# Substitutions in a nanobody modelled against a Streptomyces DUF3515 protein

The target is a DUF3515 domain-containing protein from an unclassified Streptomyces.

Target sequence: MSALLALAACSPGDSQARVDPPSTPPADIAGFCAALHKELPETVAGLARTPTEPESGLTAAWGGSAIVLRCGIPKPPKMADPKQEGVHVNDVAWLLEKLPGGEFRFTTGMRKAYTEVRVDREHATDAGMLVGLSDVIAKTVPEGISSY

Starting nanobody, with each chain numbered sequentially: QVQLQESGGGLVQPGGSLRLSCAASGFTVGDYLMSWVRQAPGEGREWVSYIKPGSDRTYYADSVKGRFTIARDNVKNTLYLLMDSLKSDDTAVYYCARVNEVTLRDFELRFKFVWGQGTQVTVSS

Structure prediction before any mutation:
């Protein structure tokens, strides 16, 4: 046994994902995000839900920090960039951005709240992981143009 | 070849009206999600309005709701933005955009945008 058992087991208590919540969104968007958060699945891409730090109704995570969700963000700088591409997964449009290190960021478009999902390299290869999230978003966040 | 050409911009006083046109070639406007996006000086692009294919369903940014109307004419193959009660904050270059979609599988379509060149709208006294 390595001395680097990291006594990491030192705290077998809750594992948390560090996720910075967005600034408090306008009230209508906060309402949509609350409804979305209530319906979030317990698993995404086979990964279990992880509590976020700080705790927030605007954030969620799965598999530690492998998949991180933030609801109620302001309009992403690249949302209307002419070169941007995206995917529809079921009835939800996701703007696609490749990040350093092979990670991806998916941000909903054409919805009254911007929901951002960041996915690490190991899980970013298949938009099928977004199916459950798309279904929740379609149910809870109306189509339209975000006020934020 | 798919092309979008905006026109109808100009200088107008606050409270005035304009009709922007987006002439489309290479496709039928009624078959695609079409949108208007604007960019004010020194700012990023802002979605103004869009219209879904095959339906009359339209969507507007809160900043223009009640003042702007998106419409299309499938005979002239043209998208319109009817702008009323214009304010100085509406000063921007207005772009027409079409969503290009490619089906990858049952639940997944890749999309990207085709943009026009833009038309300038200036609202000042």
């Amino acid at each position: 046994m390595s001395a680097l058992l990291a006594l990491a087991a030192c705290s077998p208590g809750d594992s948390q994902a560090r996720v910075d919540p967005p600034s408090t969104p306008p009230a209508d968007i906060a309402g949509f995000c609350a409804a979305l958060h209530k319906e979030l699945p317990e698993t995404v891409a086979g990964l279990a839900r992880t509590p976020t730090e700080p705790e927030s109704g605007l954030t969620a995570a799965w598999g530690g920090s492998a998949i991180v969700l933030r609801c109620g963000i302001p309009k992403p700088p690249k949302m209307a960039d002419p070169k941007q591409e995206g995917v529809h997964v079921n009835d939800v449009a996701w703007l696609l951005e490749k990040l350093p290190g092979g990670e991806f960021r998916f941000t909903t478009g054409m919805r009254k709240a911007y929901t951002e999902v960041r996915v690490d390299r190991e899980h970013a290869t298949d938009a099928g992981m977004l199916v459950g999230l798309s279904d929740v978003i379609a149910k809870t966040v109306p189509e339209g143009i975000s006020s934020y | 070849q798919v092309q979008l050409q905006e026109s109808g911009g100009g200088l107008v006083q606050p409270g005035g009206s304009l009709r922007l046109s987006c002439a489309a070639s290479g496709f039928t406007v009624g078959d695609y999600l079409m949108s208007w996006v604007r960019q004010a000086p020194g700012e990023g692009r802002e979605w103004v309005s869009y219209i879904k294919p095959g339906s009359d369903r339209t969507y507007y940014a809160d900043s223009v709701k009640g003042r702007f109307t998106i419409a299309r004419d499938n005979v002239k193959n043209t998208l319109y933005l009817l702008m009323d009660s214009l304010k100085s904050d509406d000063t921007a270059v207005y772009y027409c955009a079409r969503v290009n979609e490619v089906t990858l599988r049952d639940f997944e379509l890749r999309f990207k945008f085709v943009w026009g060149q833009g038309t300038q709208v200036t609202v000042s006294s």

All structures here are computed models, so every effect on binding is a prediction rather than a measurement.

## K52Y/E108T/R110H/F113N

In the starting nanobody, the first reference, CDR2 Lys52 and CDR3 Arg110 form salt bridges with target Glu143 and Glu85, respectively. Binder Glu108 lies near target Asp126, and binder Phe113 grazes target Pro82 and Gln84. Predicted binding is far weaker for this mutant. It has no reliable pose; removing both salt bridges may contribute, but no substitution is isolated.

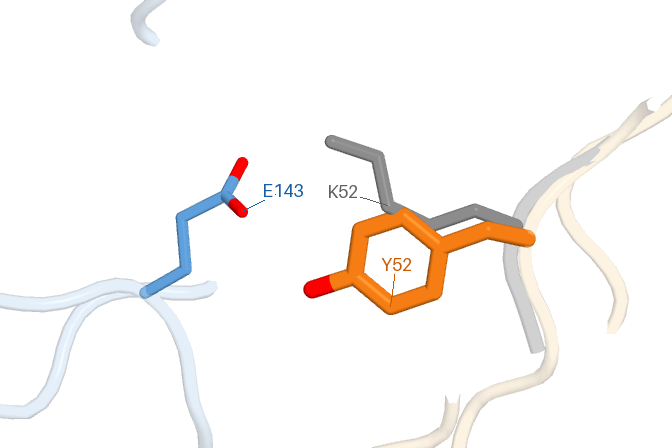
K52Y, overlaid on the reference pose near target Glu143, with the old side chain gray, the new one orange and the target residue blue. Dashes in these pictures mark polar contacts in a single prediction; the discussion ignores those that don't recur across predictions.

## L33F/R57L/Y59R/L109N

CDR1 Leu33 rests against target Met110. In CDR2, Arg57 brushes target Glu143, to which binder Tyr59 hydrogen-bonds, while CDR3 Leu109 pairs its backbone with target His88. Together, the substitutions are expected to reduce affinity greatly. The mutant cannot be placed reliably, leaving the cause unresolved.

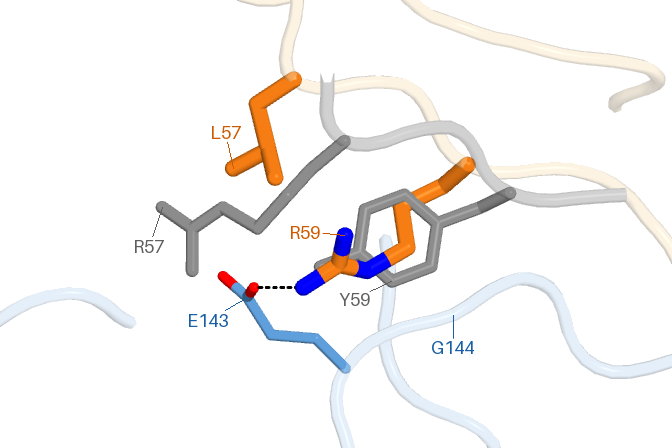
Y59R and R57L with target Glu143 and Gly144.

## F107Q

CDR3 Phe107 forms a backbone hydrogen bond with target Asn90 and lies against target Gly128 and Val131. With glutamine, the modelled interaction gets weaker. Gln107 makes no lasting contact, and the salt bridge from binder Arg105 to target Asp126 disappears, suggesting that the hydrophobic ring holds this stretch of loop in place.

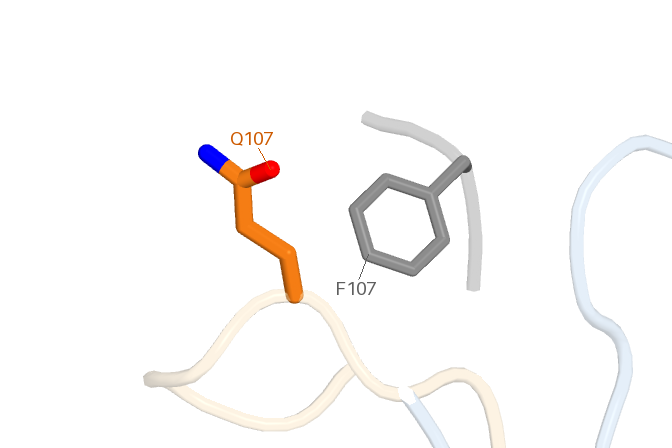
F107Q, with the old binder overlaid on the new pose.

## F111Y

CDR3 Phe111 pairs its backbone with target Gly86 and also contacts target strand residues Val87, His88 and Ala93. Tyrosine is predicted to stabilize the complex greatly, and this mutant becomes the reference. Tyr111 keeps those contacts and adds target Glu85 and Trp94, while binder Phe113 settles against target Gln84. The broader packing apparently outweighs the loss of binder Arg110's salt bridge.

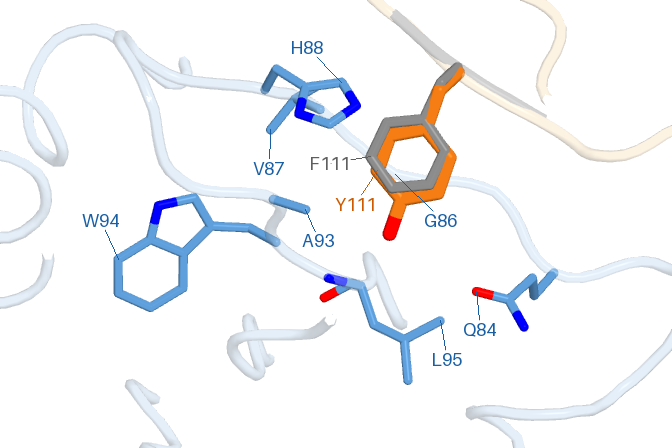
F111Y with target Gly86, Val87, His88, Ala93 and Trp94.

## R110H

Binder Arg110 now only skims target Glu85, Gly86 and Val87. Histidine makes predicted binding far weaker. His110 contacts target Val87, but binder Phe107 loses its backbone bond to target Asn90, and binder Leu109 its packing against target His88. The cost probably comes from disturbing the neighbouring loop.

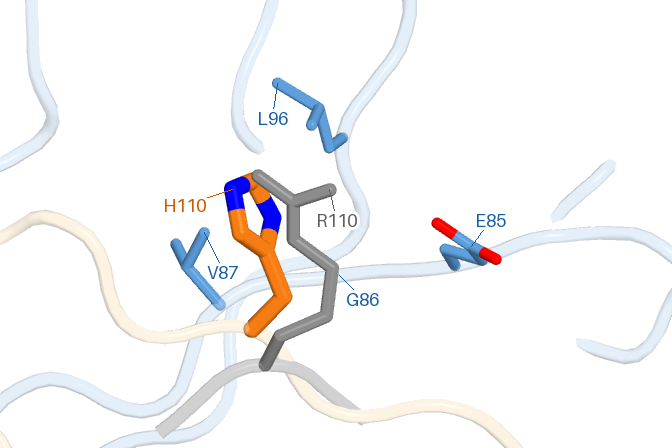
R110H with target Glu85, Gly86, Val87 and Leu96.

## E101L

CDR3 Glu101 lies against target His88 and hydrogen-bonds to it. The modelled interaction gets much weaker with leucine. No dependable pose emerges, but leucine's side chain cannot hydrogen-bond, and this version of the loop may depend on that link.

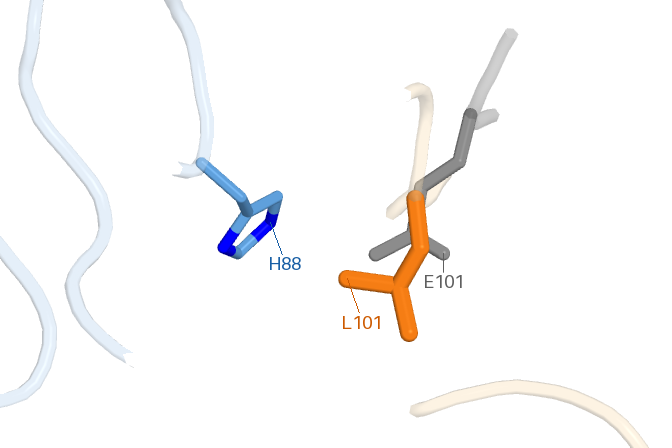
E101L, overlaid on the reference pose, with target His88.

## L109S

Binder Leu109 meets target His88 through both packing and a backbone hydrogen bond. Serine is expected to enhance affinity and is carried forward. Ser109 keeps the bond without the packing, and binder Arg110 gains contact with target Val87. A small side chain may let the loop sit more comfortably along the target strand.

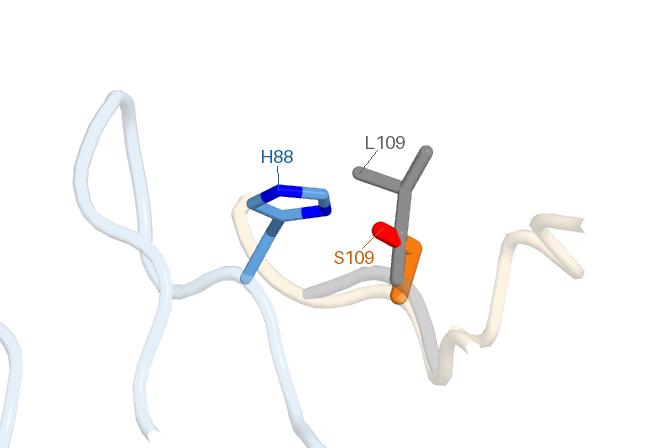
L109S with target His88.

## S109E

Binder Ser109 holds target His88 backbone to backbone. Glutamate is predicted to destabilize the complex severely. The pose shifts, Glu109 finds no stable partner, and the links to target Asn90 and Asp126 break. A longer, charged side chain appears to fit poorly where the backbones pair.

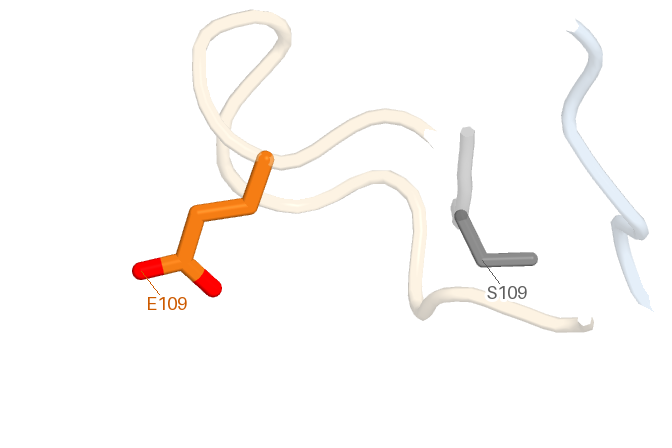
S109E, with the old binder overlaid on the new pose.

## D106P

CDR3 Asp106 has no persistent contact with the target. Predicted binding is about the same with proline, so the reference stands. Pro106 also lacks a steady partner, suggesting that this position tolerates both a stiffer backbone and the loss of charge.

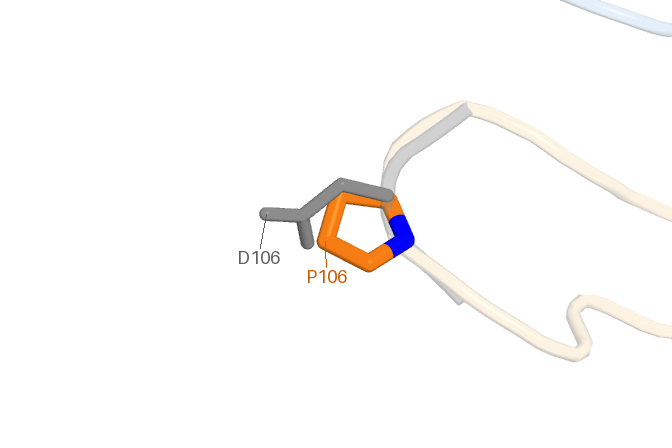
D106P in close-up.

## R110H with Ser109 present

In the current reference, binder Arg110 rests against target Val87. This time histidine leaves expected affinity essentially unchanged and is not retained. His110 touches and hydrogen-bonds to target Glu85. Only binder position 109 differs from the earlier R110H mutant, so serine there seems to make histidine acceptable.

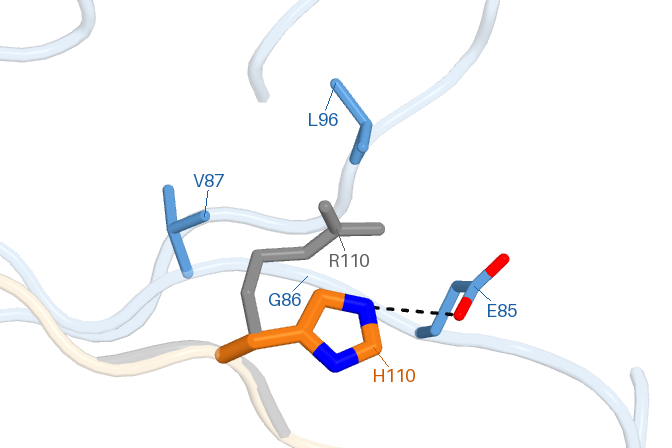
R110H beside target Glu85, Gly86, Val87 and Leu96.

## Y59L

CDR2 Tyr59 covers target Glu143 and Gly144, hydrogen-bonding to the former. The modelled interaction holds steady with leucine, and the reference is kept. Leu59 preserves the packing. A new salt bridge from binder Arg57 to target Glu143 may offset the hydrogen bonds lost here and at binder Tyr50.

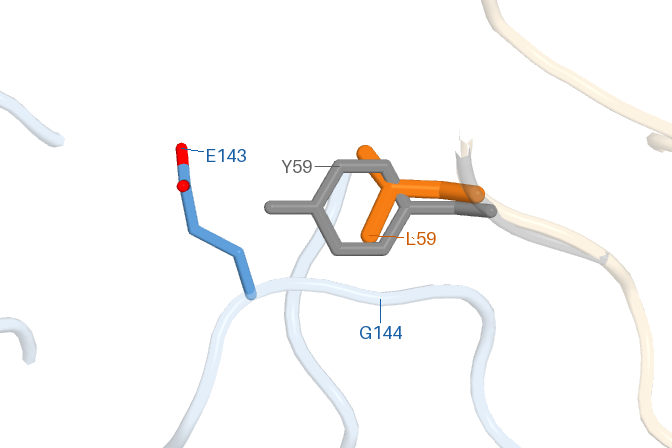
Y59L with target Glu143 and Gly144.

## E108I/R110H/K112T/F113Y

CDR3 Glu108 only grazes target Val87, His88 and Ala127. Binder Arg110 contacts target Val87, binder Lys112 forms a salt bridge with target Glu85, and binder Phe113 meets target Gln84. Predicted binding is stronger, making this mutant the reference.

Ile108 packs against target Val89 and Ala127, and His110 hydrogen-bonds to target Glu85. Thr112 and Tyr113 keep their predecessors' packing, without the salt bridge. Replacing an acid with a hydrophobic side chain beside nonpolar residues is a plausible benefit, although the gain belongs to the whole set.

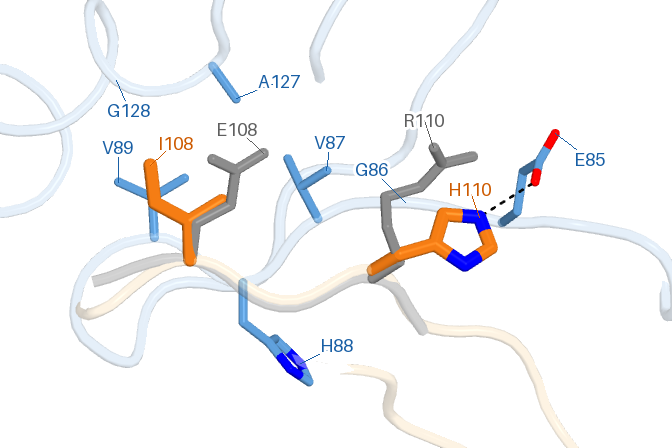
E108I and R110H with target Glu85, Val87, Val89 and Ala127.

## T112R

Binder Thr112 sits against target Glu85. Arginine has no appreciable effect on predicted binding and is not adopted. It adds a salt bridge to that glutamate, perhaps offset by loss of the hydrogen bond from binder Tyr111 to target Leu95.

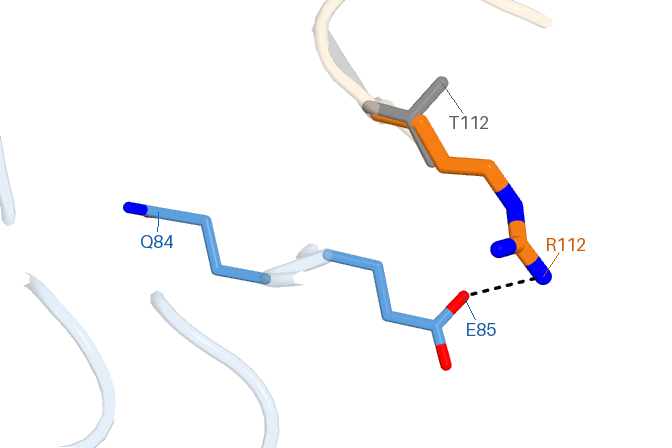
T112R with target Gln84 and Glu85.

## Y59F/I108T/T112N/Y113K

Binder Tyr59 hydrogen-bonds to target Glu143, and binder Ile108 contacts target Val89 and Ala127. Binder Thr112 and Tyr113 touch target Glu85 and Gln84, respectively. The combination is predicted to destabilize the complex greatly. No trustworthy pose results; losing a hydroxyl at position 59 and nonpolar bulk in CDR3 could both matter.

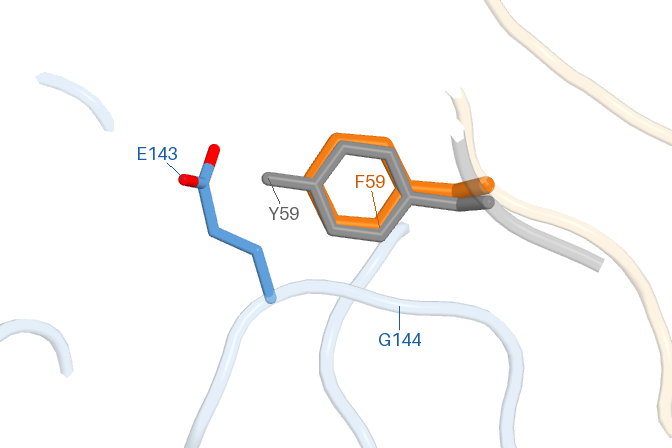
Y59F with target Glu143 and Gly144.

## Y111W

Binder Tyr111 spans target Glu85 through His88, Ala93 and Trp94, and hydrogen-bonds to the backbones of target Gly86 and Leu95. Expected affinity is similar with tryptophan, so tyrosine stays. Trp111 covers much the same surface and bonds to the backbones of target Gly86 and Val87, suggesting that the site has room for a larger aromatic ring.

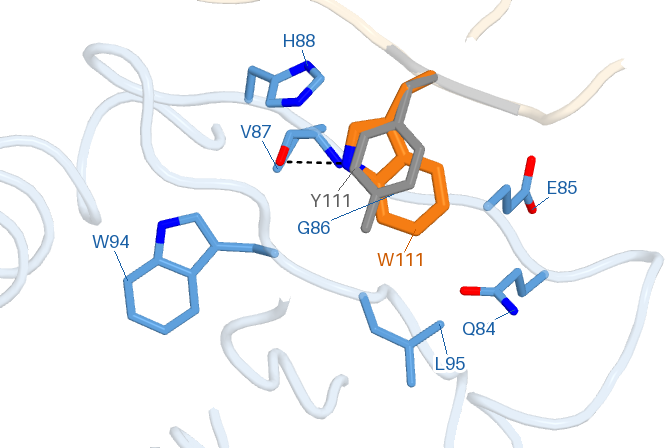
Y111W with target Gln84 through His88, Trp94 and Leu95.

## Y111N

Asparagine replaces the same binder tyrosine, which lies across the target strands. The modelled interaction gets far weaker. In a shifted pose, Asn111 merely brushes target Lys83 and Gln84, and the loop loses its bonds to target Asn90 and Asp126. Polarity without a large ring seems insufficient to anchor CDR3.

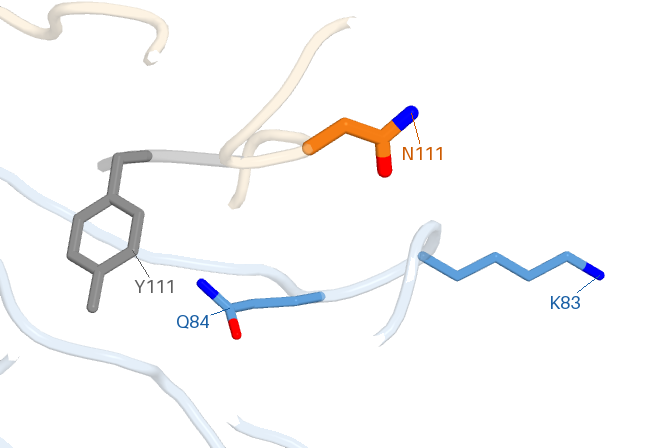
Y111N, with the old binder overlaid on the new pose, near target Lys83 and Gln84.

## E101L in the revised CDR3

Binder Glu101 still touches and hydrogen-bonds to target His88. Leucine now leaves predicted binding about level, and glutamate is kept. Leu101 maintains the packing without the hydrogen bond. The intervening CDR3 substitutions may have made that bond dispensable, though the contacts do not show how.

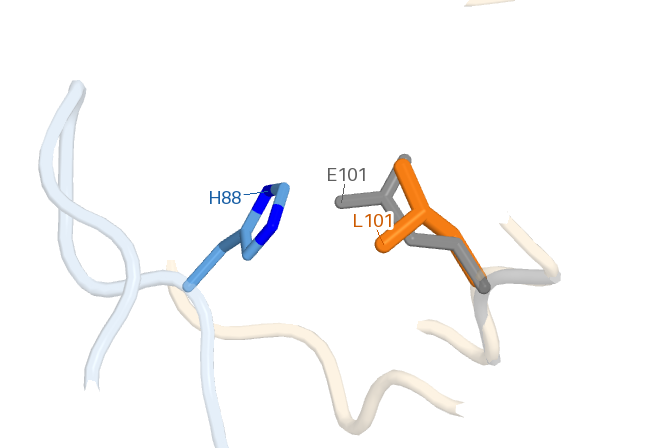
E101L with target His88.

## T112K

Binder Thr112, which contacts target Glu85, reverts to its original lysine. The mutant is predicted neither to stabilize nor to destabilize the complex appreciably, and the reference remains. Lysine restores the salt bridge to target Glu85, but, as with arginine, this charge pair appears to add little.

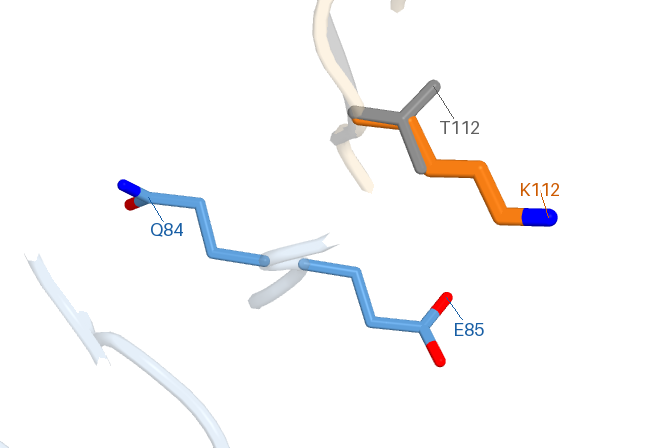
T112K with target Gln84 and Glu85.

## Final design: E108I/L109S/R110H/F111Y/K112T/F113Y

The best design differs from the start only in CDR3. Its predicted binding is far stronger, and its interface is modelled with confidence.

Final sequence: QVQLQESGGGLVQPGGSLRLSCAASGFTVGDYLMSWVRQAPGEGREWVSYIKPGSDRTYYADSVKGRFTIARDNVKNTLYLLMDSLKSDDTAVYYCARVNEVTLRDFISHYTYVWGQGTQVTVSS

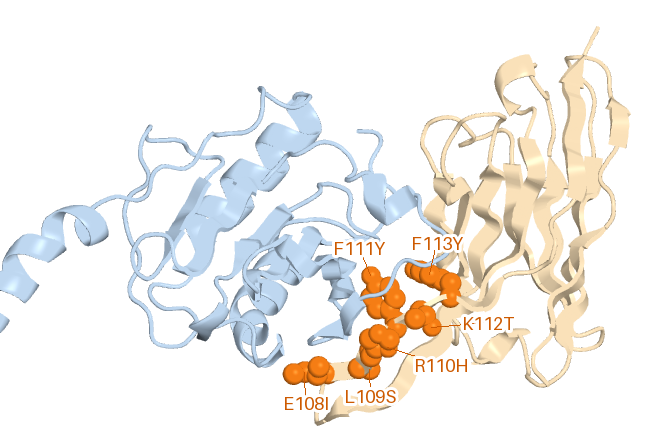
The final complex, with the target pale blue, the binder pale orange and the substituted side chains as orange spheres.

The predictions favor a CDR3 that runs along the target strand, with the backbones of binder positions 107, 109 and 111 bonded to target Asn90, His88 and Gly86. Position 111 does best with tyrosine or tryptophan, 107 with phenylalanine rather than glutamine, and 109 with a small serine. Hydrophobic Ile108, hydrogen-bonding His110, Thr112 and aromatic Tyr113 are favored as a group on the binder.

Around this core, binder Arg105 pairs with target Asp126, and binder Lys52 and Tyr59 engage target Glu143. The binder's aromatic Trp47 and Tyr50 cover target Met110 and Ile145, while framework Arg45 and Trp115 meet target Pro82. Of these supporting positions only 59 is tested alone, and it tolerates leucine.

The models argue against a small polar residue at binder position 111, glutamate at 109, and removing several established contacts at once. A positive charge at binder position 112 brings no clear predicted gain. E101L and R110H are tolerated only in the later loops, so each needs judging alongside its neighbours.